Nanobody substitutions against a Clostridia iron-molybdenum cofactor biosynthesis domain protein

The starting design was a nanobody that sat with its CDR loops against a dinitrogenase iron-molybdenum cofactor biosynthesis domain-containing protein from Clostridia. All structures and outcomes here were computed, and none was measured in an assay.

Target sequence: MKIAVATDGKTLTSRVAGEFTQCTHLLIVDMETMAFEAFEHDRVRDEEGLALAQLVVRHDCEALITGRIEGEPFELLAAEQITRYYGAGYTAAEALDLMEKLQLEIICDYEGSPDHLHGLSCEGACEGVEH

Starting nanobody: EVQLVESGGGLVQAGGSLRLSCAASGRIFDDYYMGWFRQAPGKERTFVARINIGTGATYYADSVKGRFTISRDNAKNTVYLQMNSLKPEDTAIYYCAALRLSGDGGVYFYWGQGTQVTVSS

Structure prediction before any mutation:
């Protein structure tokens, strides 16, 4: 099982990025071994974060841990049934452990989203409320 | 350096229970995970369960969820695997492993010698 983490560094001790589009790296973590690959994020060429979200999909990730996520990346991940967890304020390793303890909030919506996708990804997990 | 010694394996009838222990020597830090893998004859080693030593967070393979429980006793530097409702397909050599986040963000393993678990029908 693979989990993606948007981070401000290339290691599991790096902090989860506060905003998905502003992360410097994406970590793809094997939850059985904690082995990971780190991918640099070209924020200039990927201003909206869609290429990064496509990378999450291509690796068959079950979930993404990130800070704020909106727009096309959110929509793509929700449509692909990839759960979004809010993990800003933690390191990647801390956030992964909290996710397994069901202690991270699920990102079910964002400001200004169309109201047409929210039931799909949240039905398999706890209802999330952005706070 | 960490050294791992497993114990508690044996022969048990289907539906029975066993408790495996893994005693760790050396210093275990908060960023260590400890866990169990198993290898049936002629097959690859597969994941069973892991626990974060510092936080107690657990993770299980789907095939053992609800039947197996991993736990720790930090005073004894020991991790346990309680195995309930055992099935013949649980027959394997069970290996204790330790995983540490390296200073450059890598993860690496230490392995025990293994303990045999045999579940008869």
């Amino acid at each position: 099982m693979k989990i993606a983490v948007a981070t401000d560094g290339k290691t599991l001790t790096s902090r989860v990025a506060g905003e998905f589009t502003q992360c410097t790296h994406l970590l793809i973590v094997d939850m059985e071994t904690m082995a990971f690959e780190a991918f640099e994020h070209d924020r200039v060429r990927d201003e909206e974060g869609l290429a990064l979200a496509q990378l999450v999909v291509r690796h068959d990730c079950e979930a993404l841990i990130t800070g704020r996520i909106e727009g096309e990346p959110f929509e793509l991940l929700a449509a692909e049934q990839i759960t979004r967890y809010y993990g800003a304020g933690y390191t990647a390793a801390e956030a992964l452990d909290l996710m397994e303890k069901l202690q991270l909030e699920i990102i079910c919506d964002y400001e200004g989203s169309p109201d047409h996708l929210h039931g799909l990804s949240c039905e398999g997990a706890c209802e999330g409320v952005e706070h | 350096e960490v050294q791992l010694v497993e114990s508690g394996g044996g022969l048990v009838q289907a539906g029975g229970s066993l408790r495996l222990s893994c005693a760790a020597s050396g210093r275990i830090f908060d960023d260590y995970y400890m866990g169990w893998f198993r290898q049936a004859p002629g097959k690859e080693r597969t994941f069973v369960a892991r626990i974060n030593i510092g936080t107690g967070a657990t993770y299980y393979a789907d095939s053992v969820k609800g039947r197996f429980t991993i736990s720790r006793d930090n005073a004894k530097n020991t991790v346990y695997l309680q195995m309930n409702s055992l099935k013949p397909e649980d027959t394997a050599i069970y290996y204790c492993a330790a995983l540490r986040l390296s200073g450059d963000g890598g993860v690496y393993f230490y392995w025990g010698q293994g303990t045999q678990v045999t579940v008869s029908s």

Numbering runs sequentially along each chain, not by an antibody scheme. The nanobody's Tyr33, Asn52 and Ala57 met Asp97 on a target helix, the first two through hydrogen bonds. Its Phe47, Arg50 and Tyr59 covered the target stretch from Met31 to Met34. In CDR3, Leu99 and Phe109 rested on target Thr33, and Leu101 on target Leu12. Each candidate carried substitutions in the nanobody and was compared with the incumbent, the best design up to that point.

The first candidate changed tyrosine 59 to serine and leucine 99 to isoleucine, and was predicted to destabilize the complex greatly. No reliable pose emerged. Tyr59 had spread over target Met1, Met31, Glu32 and Glu100, a surface serine is probably too small to cover, though the altered branching beside target Thr33 may also have mattered.

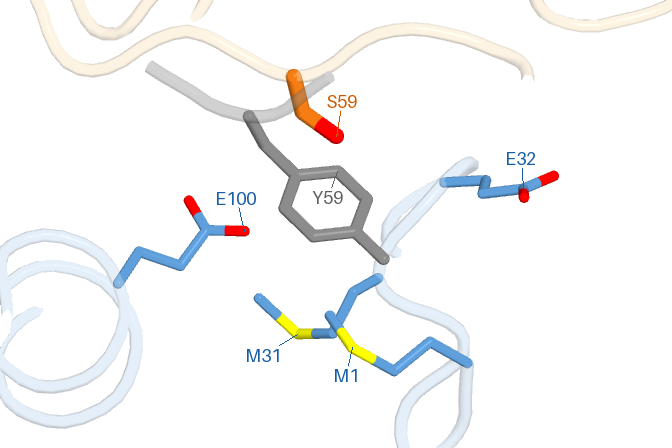
Tyrosine 59 to serine near target Met1, Met31, Glu32 and Glu100, with the old side chain gray, the new one orange and the target's residues blue. The close-ups each come from a single predicted structure, whose polar contacts are dashed; the text follows the consensus of the predictions, so the two can differ.

Tyrosine 33 to leucine, glycine 106 to threonine and valine 107 to isoleucine together gave a large predicted loss. The nanobody could not be placed with confidence. Leucine cannot make the hydrogen bond that Tyr33 had offered target Asp97, and the larger CDR3 residues may have crowded the target strand from Met34 to Phe36.

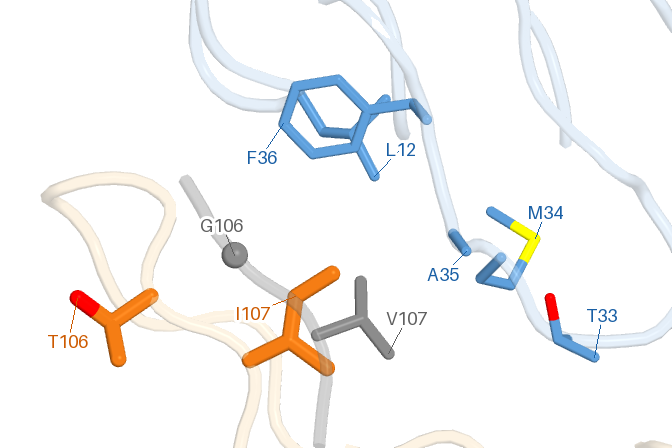
Valine 107 to isoleucine and glycine 106 to threonine, with target Leu12 and Thr33 through Phe36.

Changing tyrosine 33 to histidine, asparagine 52 to valine and aspartate 104 to asparagine was expected to hurt badly. The pose became uncertain. Both hydrogen-bond partners of target Asp97 had been replaced, one by a shorter ring and one by a nonpolar group, which may have left that carboxylate unsatisfied.

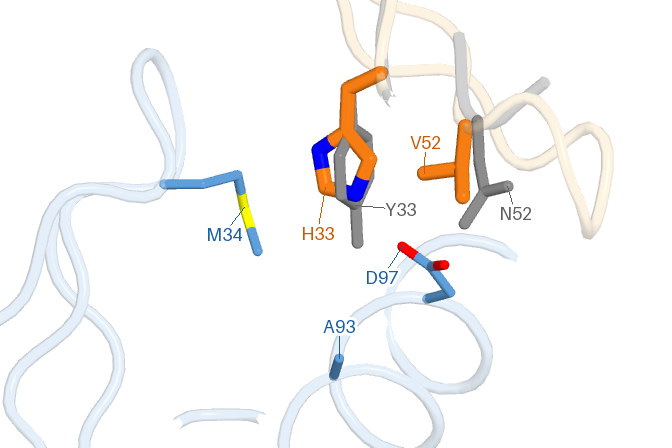
Tyrosine 33 to histidine and asparagine 52 to valine, overlaid on the earlier pose with target Met34, Ala93 and Asp97.

Leucine 99 to aspartate with glycine 106 to leucine was a predicted loss, and yielded no dependable pose. A charge replaced the hydrophobic contact with target Thr33, while a bulky side chain appeared where glycine had grazed target Phe36. Either could have been responsible.

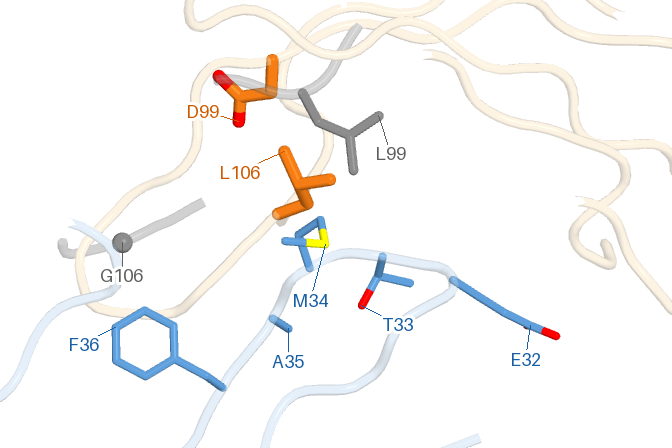
Glycine 106 to leucine and leucine 99 to aspartate, overlaid on the earlier pose with target Glu32 through Phe36.

The next candidate took threonine 55 to serine and leucine 101 to methionine. It was predicted to stabilize the complex greatly and became the incumbent. Ser55 hydrogen-bonded to target Asp97, which threonine had only brushed, while Tyr33 and Asn52 gave up their bonds to it. The flexible Met101 lay against target Met34 rather than Leu12, and the nanobody's Gly105 formed a backbone hydrogen bond with target Phe36. Better seating of CDR3 along the strand may have contributed, but neither substitution was tested alone.

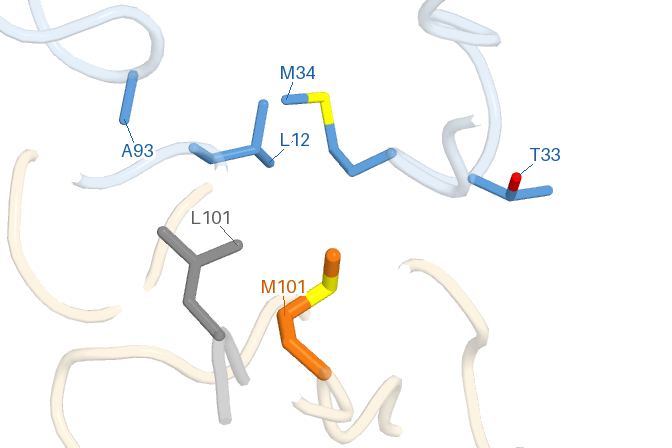
Leucine 101 to methionine, with target Leu12, Thr33, Met34 and Ala93.

Threonine 58 to isoleucine and methionine 101 to phenylalanine brought a large predicted loss. No trustworthy pose was found. Thr58 had scarcely reached target Glu100, whereas Met101 had nestled against target Met34, where a rigid ring might not fit.

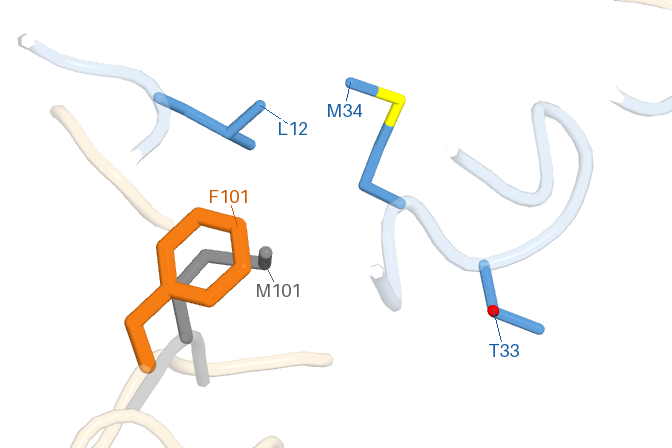
Methionine 101 to phenylalanine, overlaid on the earlier pose with target Leu12, Thr33 and Met34.

Arginine 50 to tyrosine, tyrosine 59 to tryptophan and glycine 103 to glutamate were predicted to destabilize the complex severely. Placement was again unreliable. Arg50 had hydrogen-bonded to the backbone of target Met31, and losing its positive charge near target Glu32 and Glu100 was plausibly costly. Tryptophan may also have been too large for the space Tyr59 filled.

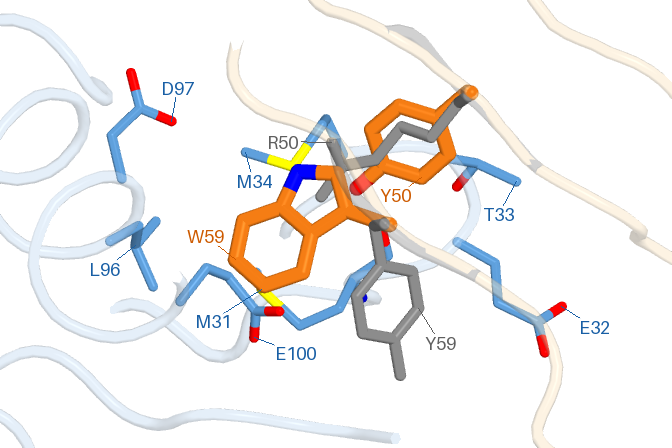
Tyrosine 59 to tryptophan and arginine 50 to tyrosine, overlaid on the earlier pose with target Met31 through Met34, Leu96, Asp97 and Glu100.

Alanine 57 to serine, glycine 103 to serine and aspartate 104 to glutamate produced a predicted gain, and all three were carried forward. Ser57 turned a nonpolar contact with target Asp97 into a hydrogen bond. The longer Glu104 reached target Lys10 and Thr11, while Ser103 stayed peripheral. The pose shifted, bringing the nanobody's Phe47 and Arg50 onto target Thr33 and letting Arg50 bond to the backbone of target Glu32. These contacts apparently outweighed those lost with target Met1 and Met34.

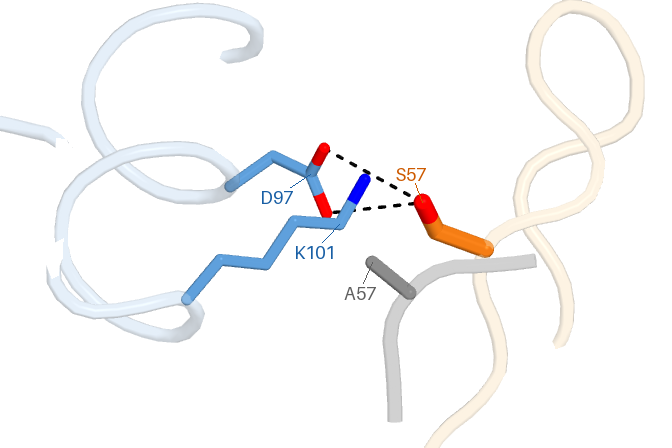
Alanine 57 to serine, with target Asp97 and Lys101.

A candidate combining glycine 105 to glutamate, glycine 106 to alanine and tyrosine 108 to aspartate was expected to hurt considerably. In the incumbent, Gly106 had paired backbone to backbone with target Phe36, and Tyr108 had covered target Thr33 and bonded to its backbone. Ala106 kept only glancing contact, and neither new acid engaged the target, suggesting that CDR3 had lost its hold on the strand.

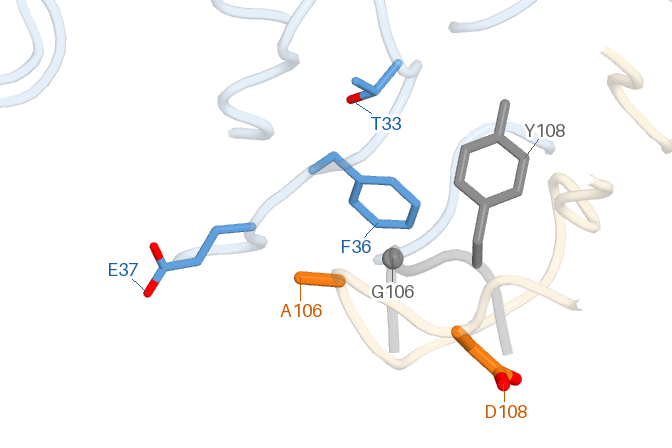
Glycine 106 to alanine and tyrosine 108 to aspartate, with target Thr33, Phe36 and Glu37.

With aspartate 31 to serine, serine 57 to alanine and methionine 101 to tyrosine, the predicted loss was large. The model settled on no clear pose. Alanine removed a hydroxyl from beside target Asp97. Met101, by then lying on target Leu12 and bonding to its backbone, again gave way to a ring that may have been too bulky.

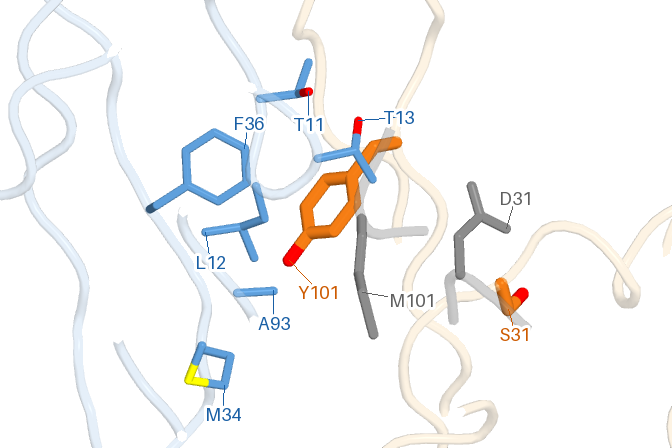
Methionine 101 to tyrosine and aspartate 31 to serine, overlaid on the earlier pose with target Thr11 through Thr13, Met34, Phe36 and Ala93.

Serine 102 to tyrosine plus glycine 106 to arginine was predicted to destabilize the complex. Tyr102 merely skimmed target Phe36, and Arg106 lost the backbone bond that glycine had made to it. As the pose moved, the nanobody's Phe47 and Arg50 left target Thr33. Glycine's compactness and backbone freedom may be what allowed the close approach.

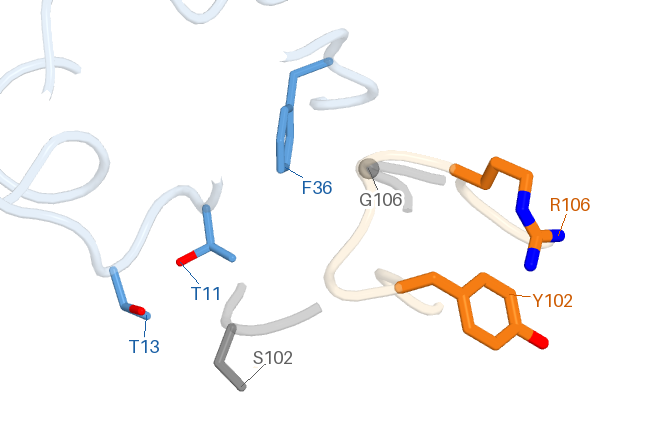
Glycine 106 to arginine and serine 102 to tyrosine, with target Thr11, Thr13 and Phe36.

Aspartate 31 to asparagine, isoleucine 53 to valine and glycine 105 to valine came out as a large predicted loss. The old residues had touched the target faintly at most, and the new ones made no lasting contact. The nanobody shifted, and its Phe47 and Arg50 slipped off target Thr33, but the contacts at the substituted positions did not explain why.

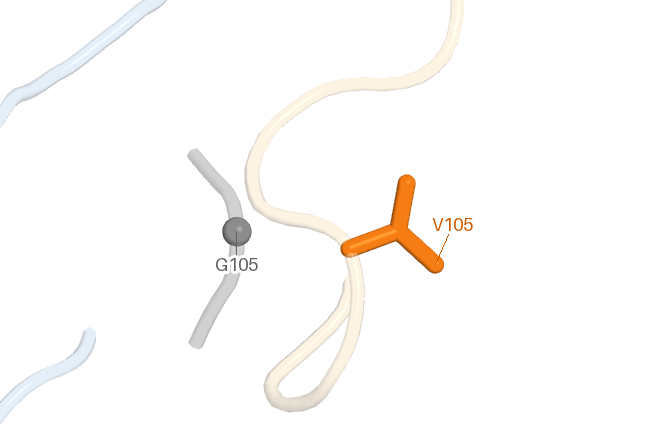
Glycine 105 to valine, with no target residue near enough to draw.

Serine 102 to aspartate and tyrosine 108 to glutamate were expected to hurt substantially. Neither acid found a steady partner. The ring contact and hydrogen bond from Tyr108 to target Thr33 vanished, and the pose shifted. Added negative charge probably suited this acidic target surface poorly.

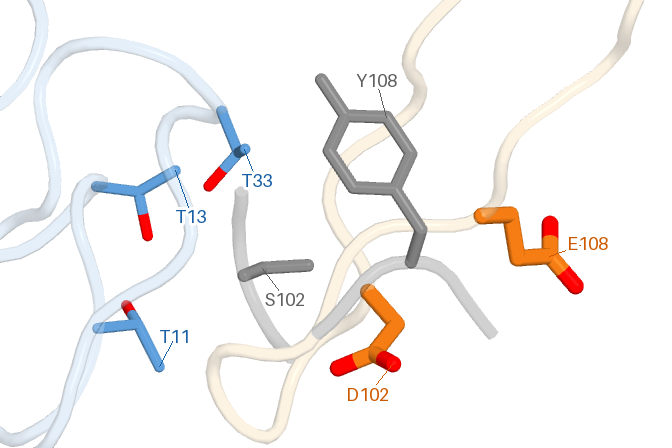
Tyrosine 108 to glutamate and serine 102 to aspartate, with target Thr11, Thr13 and Thr33.

Glycine 105 to valine, now paired with phenylalanine 109 to glycine, was predicted to stabilize the complex, and this candidate became the incumbent. Val105 only grazed target Phe36, and position 109 had no steady target contact before or after. Elsewhere, the nanobody's Arg50 gained a salt bridge to target Glu100 and its Ser55 regained the bond to target Asp97. Both had also appeared in poorer candidates, so they could not alone explain the result. Valine at 105 evidently depended on its context.

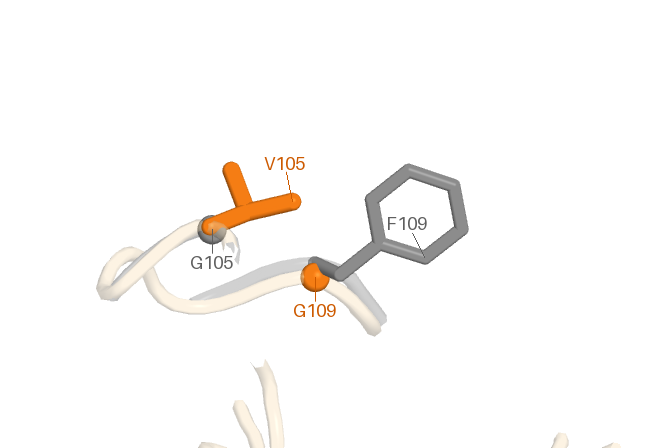
Glycine 105 to valine and phenylalanine 109 to glycine, with no target residue within drawing range.

Leucine 99 to asparagine, glutamate 104 to leucine and tyrosine 108 to isoleucine amounted to a large predicted loss. Asn99 largely gave up leucine's contact with target Met34, and Leu104 kept target Thr11 but lost Lys10. Ile108 still touched target Thr33 but could not supply the hydrogen bond. Each substitution thus removed something, and their shares could not be separated.

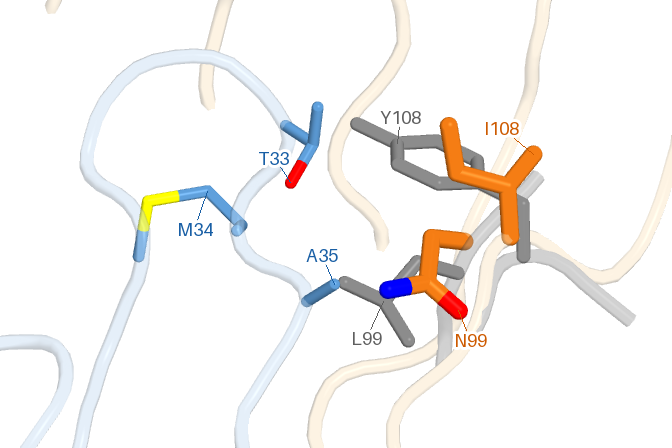
Leucine 99 to asparagine and tyrosine 108 to isoleucine, with target Thr33, Met34 and Ala35.

Aspartate 31 to asparagine with methionine 34 to valine left predicted stability about the same, so the incumbent stayed. These CDR1 positions lay largely outside the interface, and only a faint contact with target Thr13 disappeared.

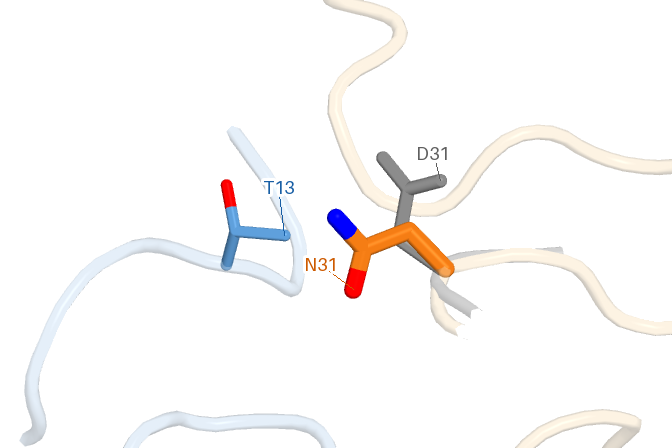
Aspartate 31 to asparagine, with target Thr13.

Tyrosine 33 to arginine, serine 103 to tryptophan and glutamate 104 to proline were expected to hurt greatly. No credible pose resulted. Tyr33 had rested on the hydrophobic target residues Leu12 and Met34, probably a poor setting for a charge. Proline also removed the acid beside target Lys10 and may have distorted CDR3.

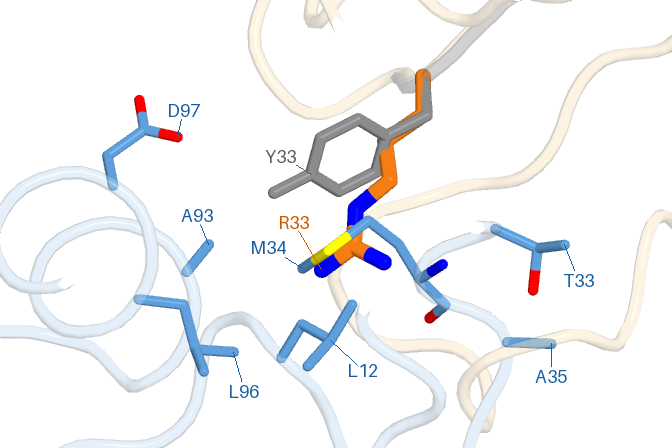
Tyrosine 33 to arginine, overlaid on the earlier pose with target Leu12, Thr33 through Ala35, Ala93, Leu96 and Asp97.

Isoleucine 28 to threonine and methionine 34 to valine made no appreciable predicted difference and were not kept. Neither position engaged the target before or after, although the nanobody's Met101 picked up a backbone hydrogen bond to target Thr13.

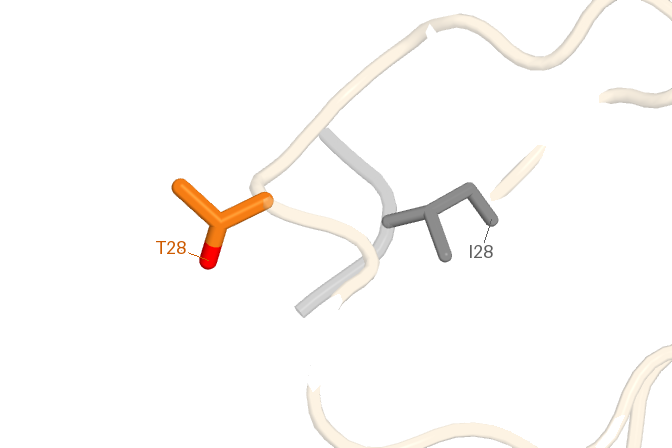
Isoleucine 28 to threonine, with no target residue close enough to show.

The best design overall carried Ser55, Ser57, Met101, Ser103, Glu104, Val105 and Gly109. It was predicted to form a far more stable complex than the start, with a confidently modelled interface.

Final nanobody: EVQLVESGGGLVQAGGSLRLSCAASGRIFDDYYMGWFRQAPGKERTFVARINIGSGSTYYADSVKGRFTISRDNAKNTVYLQMNSLKPEDTAIYYCAALRMSSEVGVYGYWGQGTQVTVSS

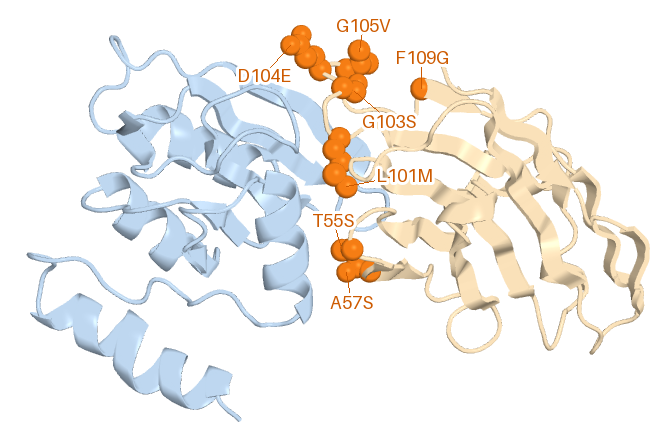
The whole final complex, with the target pale blue, the nanobody pale orange and side chains that differ from the start as orange spheres.

The predictions favored small hydrogen-bond donors around target Asp97, supplied by the nanobody's Asn52, Ser55 and Ser57. They also favored Arg50, which bonded to the backbone of target Met31 and Glu32 and paired with target Glu100. Aromatic side chains at nanobody positions 37, 47, 59 and 108 covered target Glu32 and Thr33, with Tyr108 adding a hydrogen bond. The hydrophobic patch of target Leu12, Met34 and Ala93 suited Tyr33, Leu99 and a flexible Met101. The nanobody's Gly106 paired with the backbone of target Phe36, and its Glu104 reached target Lys10.

The predictions disfavored candidates with a ring at nanobody position 101, any of the side chains tried at 106, acids at 99 or 108, or replacements for Tyr33, Arg50 or Tyr59. Because substitutions always came in groups, these preferences are inferences about individual positions.